Q: One glutamate stands out at this site on an ABM domain-containing protein from Bacillaceae: it forms a salt bridge with a binder arginine while lying against a binder tyrosine. The binder is a 94-residue minibinder.

The target sequence is: MLIIHAKSFVKPEFKEEYLEKVNVMIAGSRKEEGNVSYSLFQDTENENAFMMVEVWRDAEAVALHEKSDHFVQFVTNAKEFFSAPLELKVFAGEEAKLS

The starting binder is: NEEEEKLPKMKLKEAFPAVYRALIVAFLDSPPAKKLSKITDKLWEELKKYIKENPEAKEGKYTLKEVRELMKKFLRKLGYEDIAKEIEKLEKKQ

This is the structural model for those sequences.
């Protein structure tokens, strides 16, 4: 299982457009068979900071996502929204079963 | 580069998409990112061939730097020397 944290810092004047476009990405990503979850979170201490939390079944699922139309369309126009470089963290492992 | 070598080693199949994502993010909305996004299938086919030719690589563990070096090798083999050079420019900034 791969877990991805992609933290974005969005220019205030582009926040509404960013959210519209990222919602298209979320909808497409959740339809992918290998997607376990795909959710955007807002930083409570910085209203212009967002983190995408992605959970993928395996590395092949991530590769398919990275060639998808919704991913490619988002990344080709995304830099104009951002006030700082994205912060990316990738984790590999399995969920601990608590029940 | 130096920070990447301190990170835990990963299986090749897990590290390869992580390095790919890191490059896409680093090149965001620029010519290298657009080119990379169009050749994802070719890169994955090269990885599959590499593992077939080097069966020990399937279970091996690698640093992100080692996997990025392998990805640059595949890019050059596929005729994308320009992308490999852009990756080298990123490495020099770090």

How do they fit together?

A: The binder's second and third helices and the loop between them cover a helical stretch of the target, including that glutamate, E66, and nearby strands. All structures and outcomes here are computed predictions, with no experimental confirmation. Each trial edits the best binder so far, the parent, and is compared with it.

Q: Trial 1 makes Y20->T in helix 2 and D29->I in the loop. Y20 rests on target E66, while D29 touches target T76 and K79 and shares a backbone hydrogen bond with V75. What happens?

A: The pair is expected to reduce affinity. No reliable binding arrangement emerges, so the contacts offer no explanation, and neither edit can be singled out.

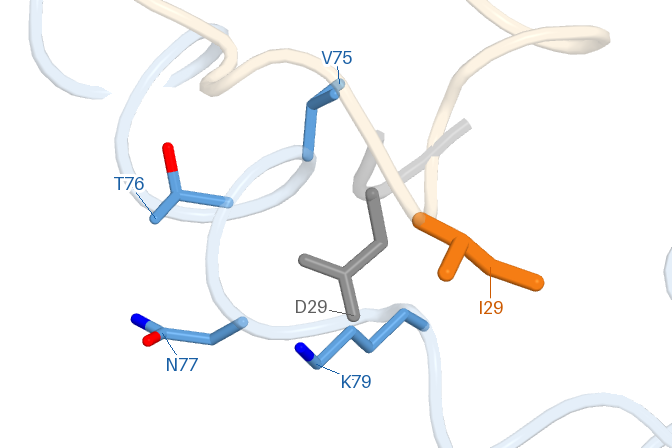
D29->I near target V75, T76, N77 and K79, with the old side chain gray, the new one orange and target residues blue. Each close-up shows one of several predicted models, with close polar atoms joined by dashes; the text goes by what most predictions agree on, which may be fewer bonds.

Q: Trial 2 is S37->L in helix 3, where serine touches target V72. How does it fare?

A: It is expected to enhance affinity greatly, and becomes the parent. Leucine reaches target F71, V72 and V75, probably burying a hydrophobic patch that the small, polar serine leaves open. Binder D29 also shifts, leaving target T76 and hydrogen bonding to the backbone of N77 and A78.

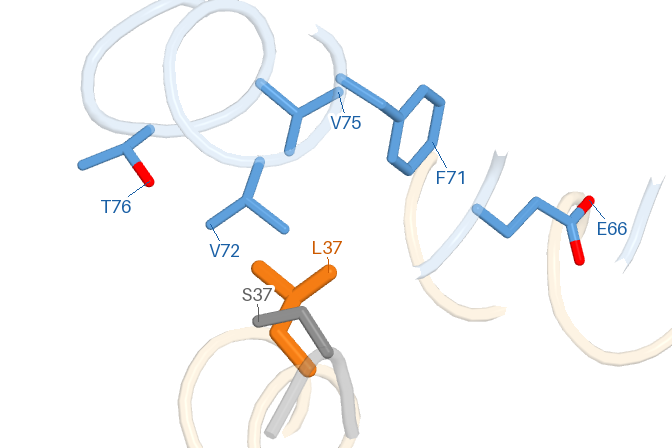
S37->L with target F71, V72 and V75.

Q: Trial 3, Y20->F, removes the hydroxyl from the ring lying on target E66. Does that matter?

A: Predicted affinity stays about level, and the parent stands. Phenylalanine still rests on E66, suggesting that the hydroxyl adds little here.

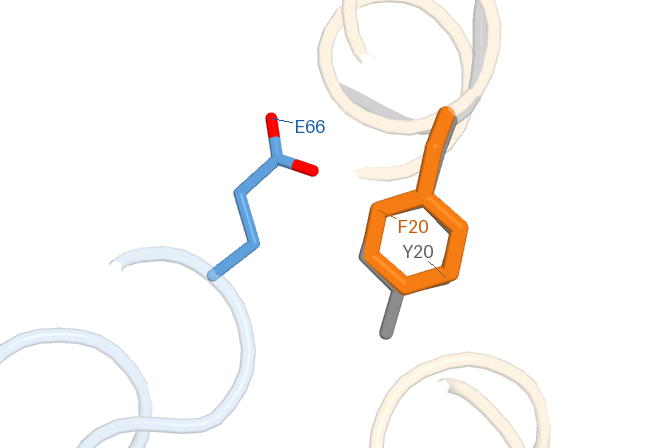
Y20->F beside target E66.

Q: Trial 4 combines M10->F and E14->M. M10, in a loop, grazes target L2, V90 and A92, and E14, in helix 2, contacts L2. What follows?

A: Together they are expected to reduce affinity. M14 spreads over target L2, V90, F91 and A92, while F10 finds no lasting contact. The wider contact at position 14 does not explain the loss, which could come from either edit.

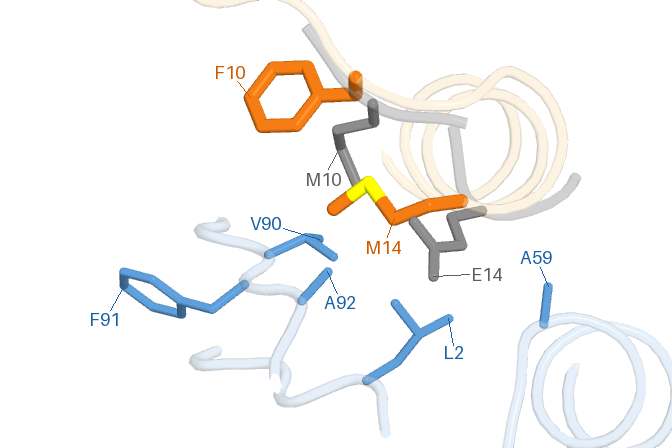
E14->M and M10->F with target L2, V90, F91 and A92.

Q: In trial 5 the edit is L28->A. This loop leucine sits among target V75, A78, K79 and F82. What is the prediction?

A: A large reduction in affinity is expected, and the binder can no longer be placed with confidence. Alanine is probably too short to fill that largely nonpolar pocket.

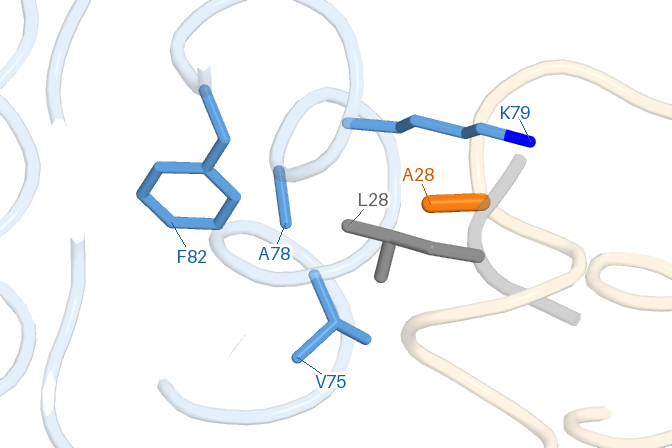
L28->A with target V75, A78, K79 and F82.

Q: Trial 6 reverses a charge with K13->E, at a helix 2 position that only brushes target A59. Any effect?

A: Affinity is expected to remain much the same, so K13 stays. Glutamate likewise only skims A59, and the position seems too peripheral for its charge to count.

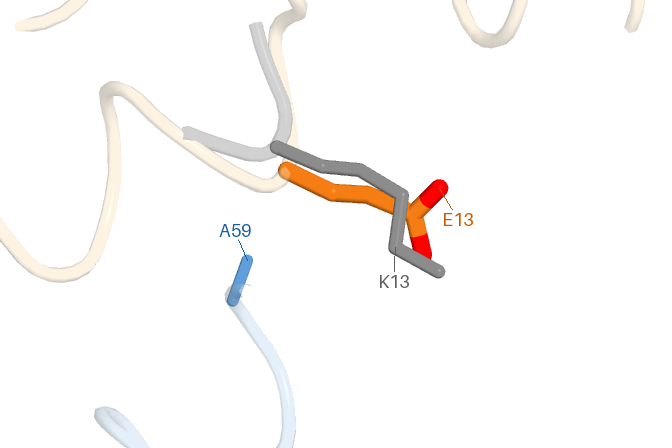
K13->E near target A59.

Q: What about trial 7, W44->Y, where the helix 3 tryptophan leans on target A63?

A: No real change in affinity is predicted, and W44 is kept. Tyrosine also reaches A63, so a smaller ring apparently serves as well.

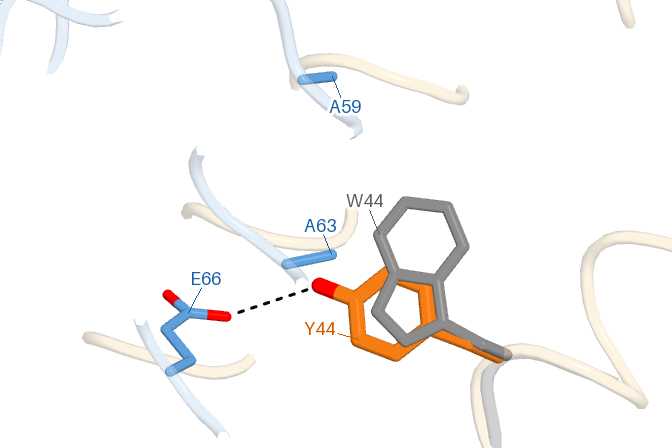
W44->Y with target A59, A63 and E66.

Q: Trial 8 pairs D29->S with L37->N. D29 hydrogen bonds to the backbone of target N77, A78 and K79, and L37 covers target F71, V72 and V75. How does it compare?

A: This pair is expected to reduce affinity sharply. S29 bonds to the backbone of target V75 and A78, while N37 retains only V72. Uncovering the hydrophobic patch is a plausible cause, in line with trial 2, though the two edits are not separated.

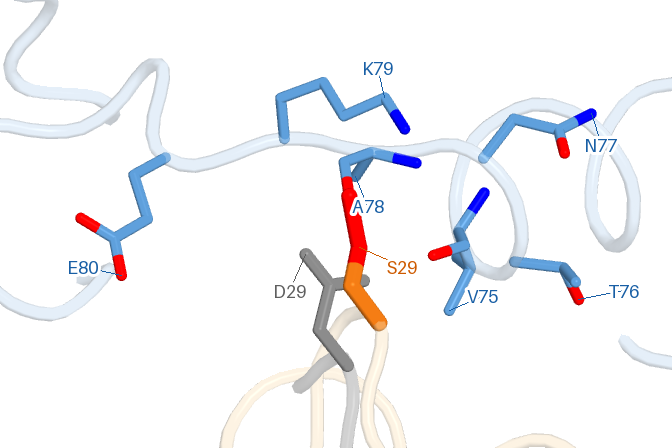
D29->S with target V75, N77, A78 and K79.

Q: Trial 9 makes E14->L, next to target L2, and L28->Y, in the pocket lined by target V75, A78, K79 and F82. The result?

A: Predicted affinity is greatly reduced, with no dependable model of the complex. Tyrosine may be too bulky for the pocket, but E14->L could also contribute.

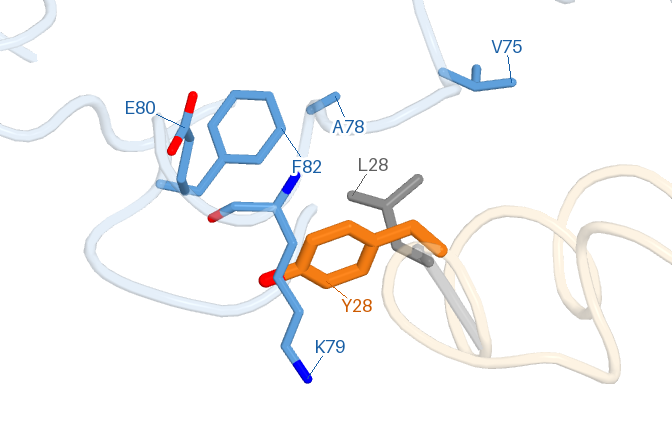
L28->Y, with the variant laid onto the parent's pose, near target V75, A78, K79 and F82.

Q: Trial 10 puts L28->P in that same pocket, along with Y20->F against target E66. What comes of it?

A: The variant is expected to reduce affinity. F20 keeps its contact, but P28 merely grazes target K79, and binder D29 loses its bonds to the backbone of target N77 and A78. Since Y20->F alone is neutral, the likely cause is proline vacating the pocket and constraining the loop.

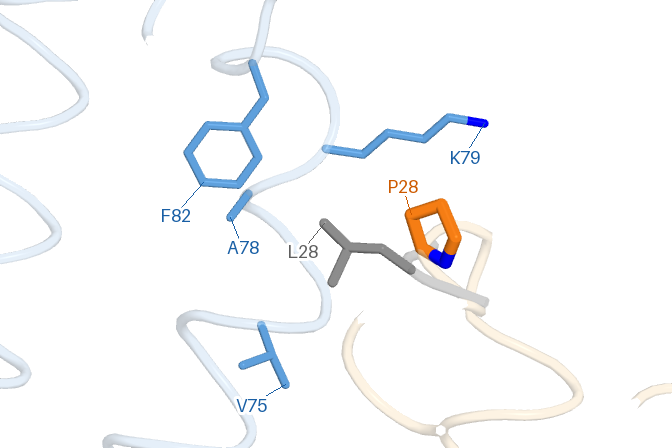
L28->P with target V75, A78, K79 and F82.

Q: Trial 11 joins Y20->F, again at target E66, with D29->G, replacing the aspartate bonded to the backbone of target N77, A78 and K79. What comes of this pair?

A: It is expected to enhance affinity, and both edits pass into the parent. F20 stays on E66, while G29 only skims target V75, T76 and K79. Trial 3 points to glycine as the source of the gain, which the lost hydrogen bonds do not explain. Perhaps glycine relaxes the loop or avoids the cost of partly burying a charge.

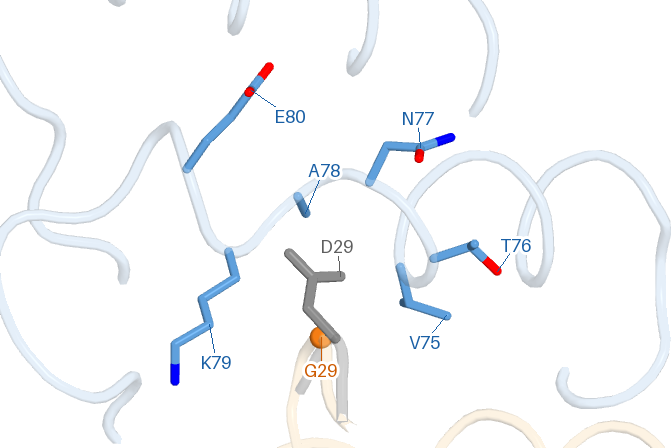
D29->G with target V75, T76, N77, A78 and K79.

Q: Trial 12 is T40->Y in helix 3, where threonine meets target K67. Does anything change?

A: Expected affinity is about the same, so the parent remains. Tyrosine touches target A63, E66 and K67 and hydrogen bonds to E66, but binder W44 loses target A59. The added contacts bring no evident net benefit.

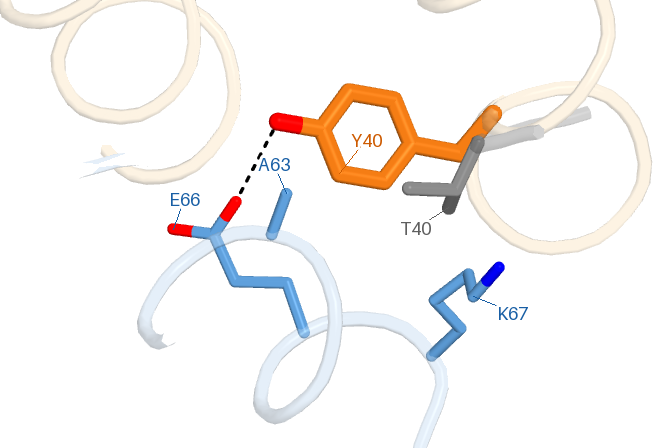
T40->Y with target A63, E66 and K67.

Q: Trial 13 makes L28->A with glycine now next door. Here the leucine contacts target V75, K79 and F82. How does it go?

A: The edit is again expected to reduce affinity greatly. Alanine holds only K79, and binder R21 no longer nestles against target E66. This supports a role for leucine as a hydrophobic anchor.

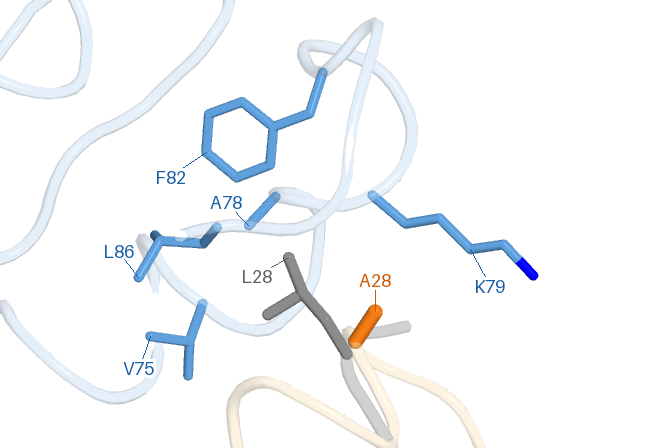
L28->A with target V75, A78, K79, F82 and L86.

Q: And trial 14, E14->R, where glutamate lies against target L2 and A92?

A: A steep reduction in affinity is predicted. Arginine keeps both contacts and adds a salt bridge to target E94, so the contacts do not account for the loss. A new salt bridge in a model need not mean a better design.

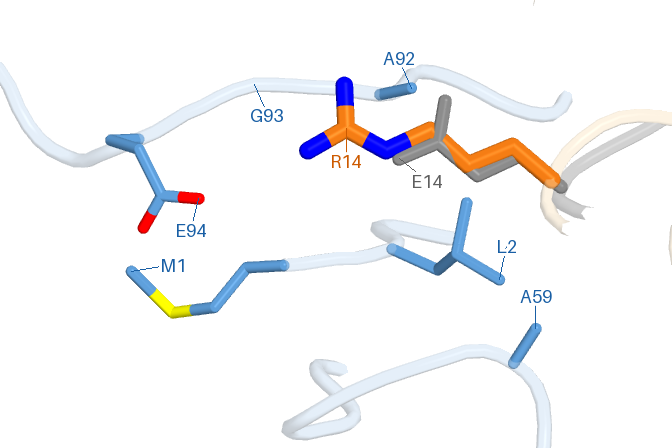
E14->R with target L2, A92 and E94.

Q: Trial 15 makes T40->H, at the threonine touching target K67. What is expected?

A: Histidine is expected to enhance affinity and joins the parent. It contacts target A63 and K67 and hydrogen bonds to the A63 backbone, while binder W44 loses target A59. Tyrosine also reaches A63 without a gain, so the backbone bond or the smaller ring's fit may be the difference.

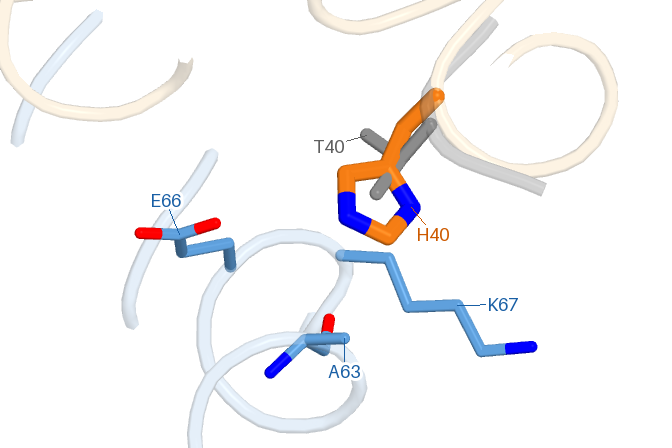
T40->H with target A63, E66 and K67.

Q: In trial 16, K13->R alters the lysine at the fringe of target A59. Where does that land?

A: It leaves predicted affinity essentially unchanged and is not carried forward. Arginine brushes target A59 and E60, probably too lightly to matter.

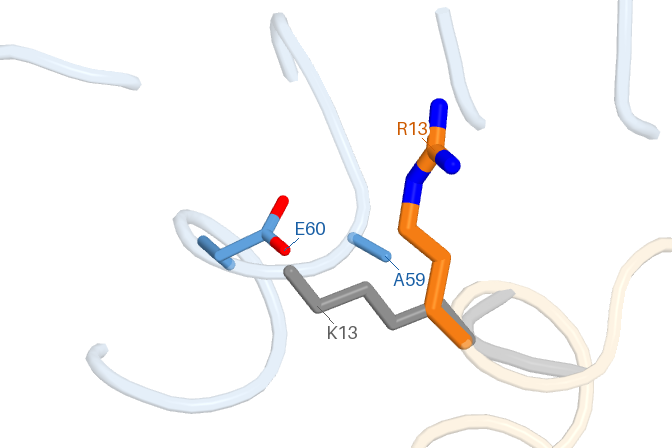
K13->R near target A59 and E60.

Q: Trial 17 is F20->N, replacing the ring on target E66 with an amide. How does it do?

A: It is expected to reduce affinity. Asparagine hydrogen bonds to E66 but gives up the packing. With tyrosine and phenylalanine performing alike, a broad ring surface seems more useful here than that bond.

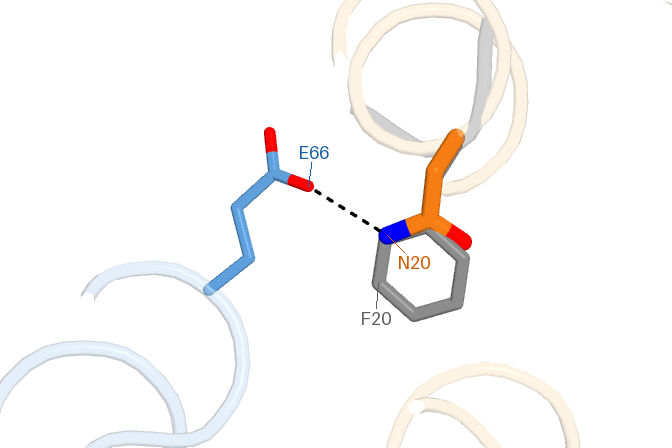
F20->N beside target E66.

Q: Trial 18 combines R21->P and L28->V. R21, in helix 2, forms salt bridges with target E54 and E66 and lies against F71 and L88, while L28 occupies its pocket by target V75 and F82. What happens?

A: Affinity is expected to be greatly reduced, and no trustworthy placement results. Proline cannot make the salt bridges and may distort the helix, while valine has less reach than leucine. Either or both could be responsible.

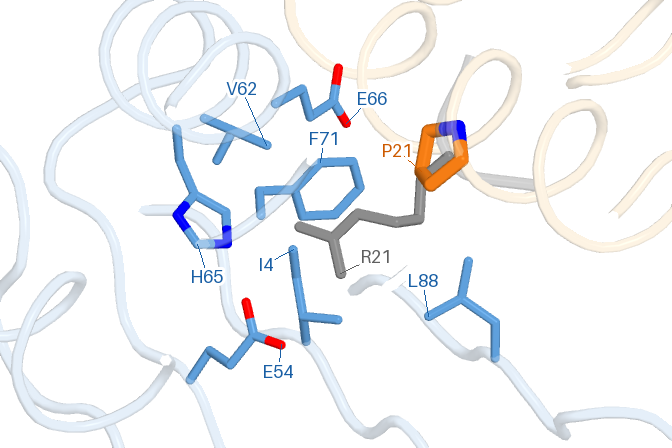
R21->P with target E54, E66, F71 and L88.

Q: Trial 19 combines K13->E, where lysine grazes target A59, and F20->Y, where phenylalanine rests on target E66. What is the outcome?

A: The combination is expected to enhance affinity, and both edits are kept. E13 still only brushes A59, Y20 lies on E66, and binder P17 loses target A59. These contacts do not explain the gain. Both choices are neutral separately in an earlier parent, so neither earns the credit alone.

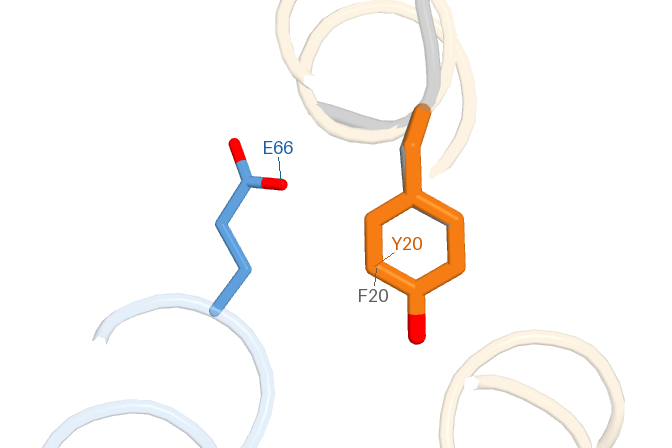
F20->Y beside target E66.

Q: Which design is best overall?

A: The one from trial 19, with predicted affinity far above the start. It carries K13->E, D29->G, S37->L and T40->H, with position 20 back at tyrosine.

Its sequence is: NEEEEKLPKMKLEEAFPAVYRALIVAFLGSPPAKKLLKIHDKLWEELKKYIKENPEAKEGKYTLKEVRELMKKFLRKLGYEDIAKEIEKLEKKQ

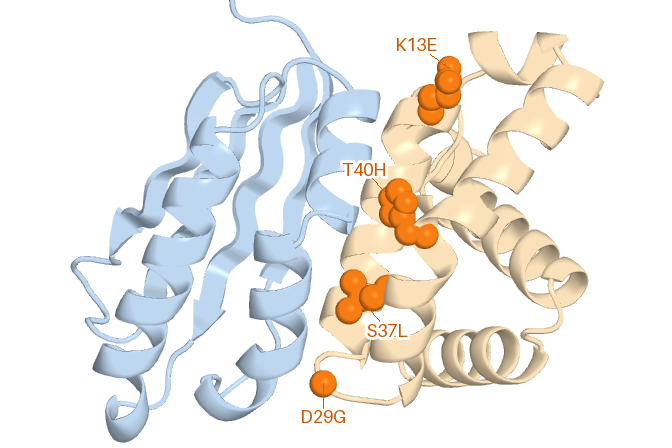
The whole final complex, with the target pale blue, the binder pale orange and side chains that differ from the start as orange spheres.

Q: So what does this target want from a binder?

A: The predictions favor two leucine anchors: binder L28 in the pocket of target V75, A78, K79 and F82, and binder L37 over target F71, V72 and V75. Around target E66, they favor an aromatic ring at binder position 20 and a histidine at 40 that bonds to the target's A63 backbone. Binder R21 bridging target E54 and E66, and binder D41 pairing with target K67, persist in the best design, though no trial isolates either.

Glycine appears to suit binder position 29, glutamate remains the preferred residue at 14, and positions 13 and 44 tolerate the alternatives tried. The predictions argue against alanine or proline at 28, small polar residues at 20 or 37, and arginine at 14, even where the replacement offers a new hydrogen bond or salt bridge.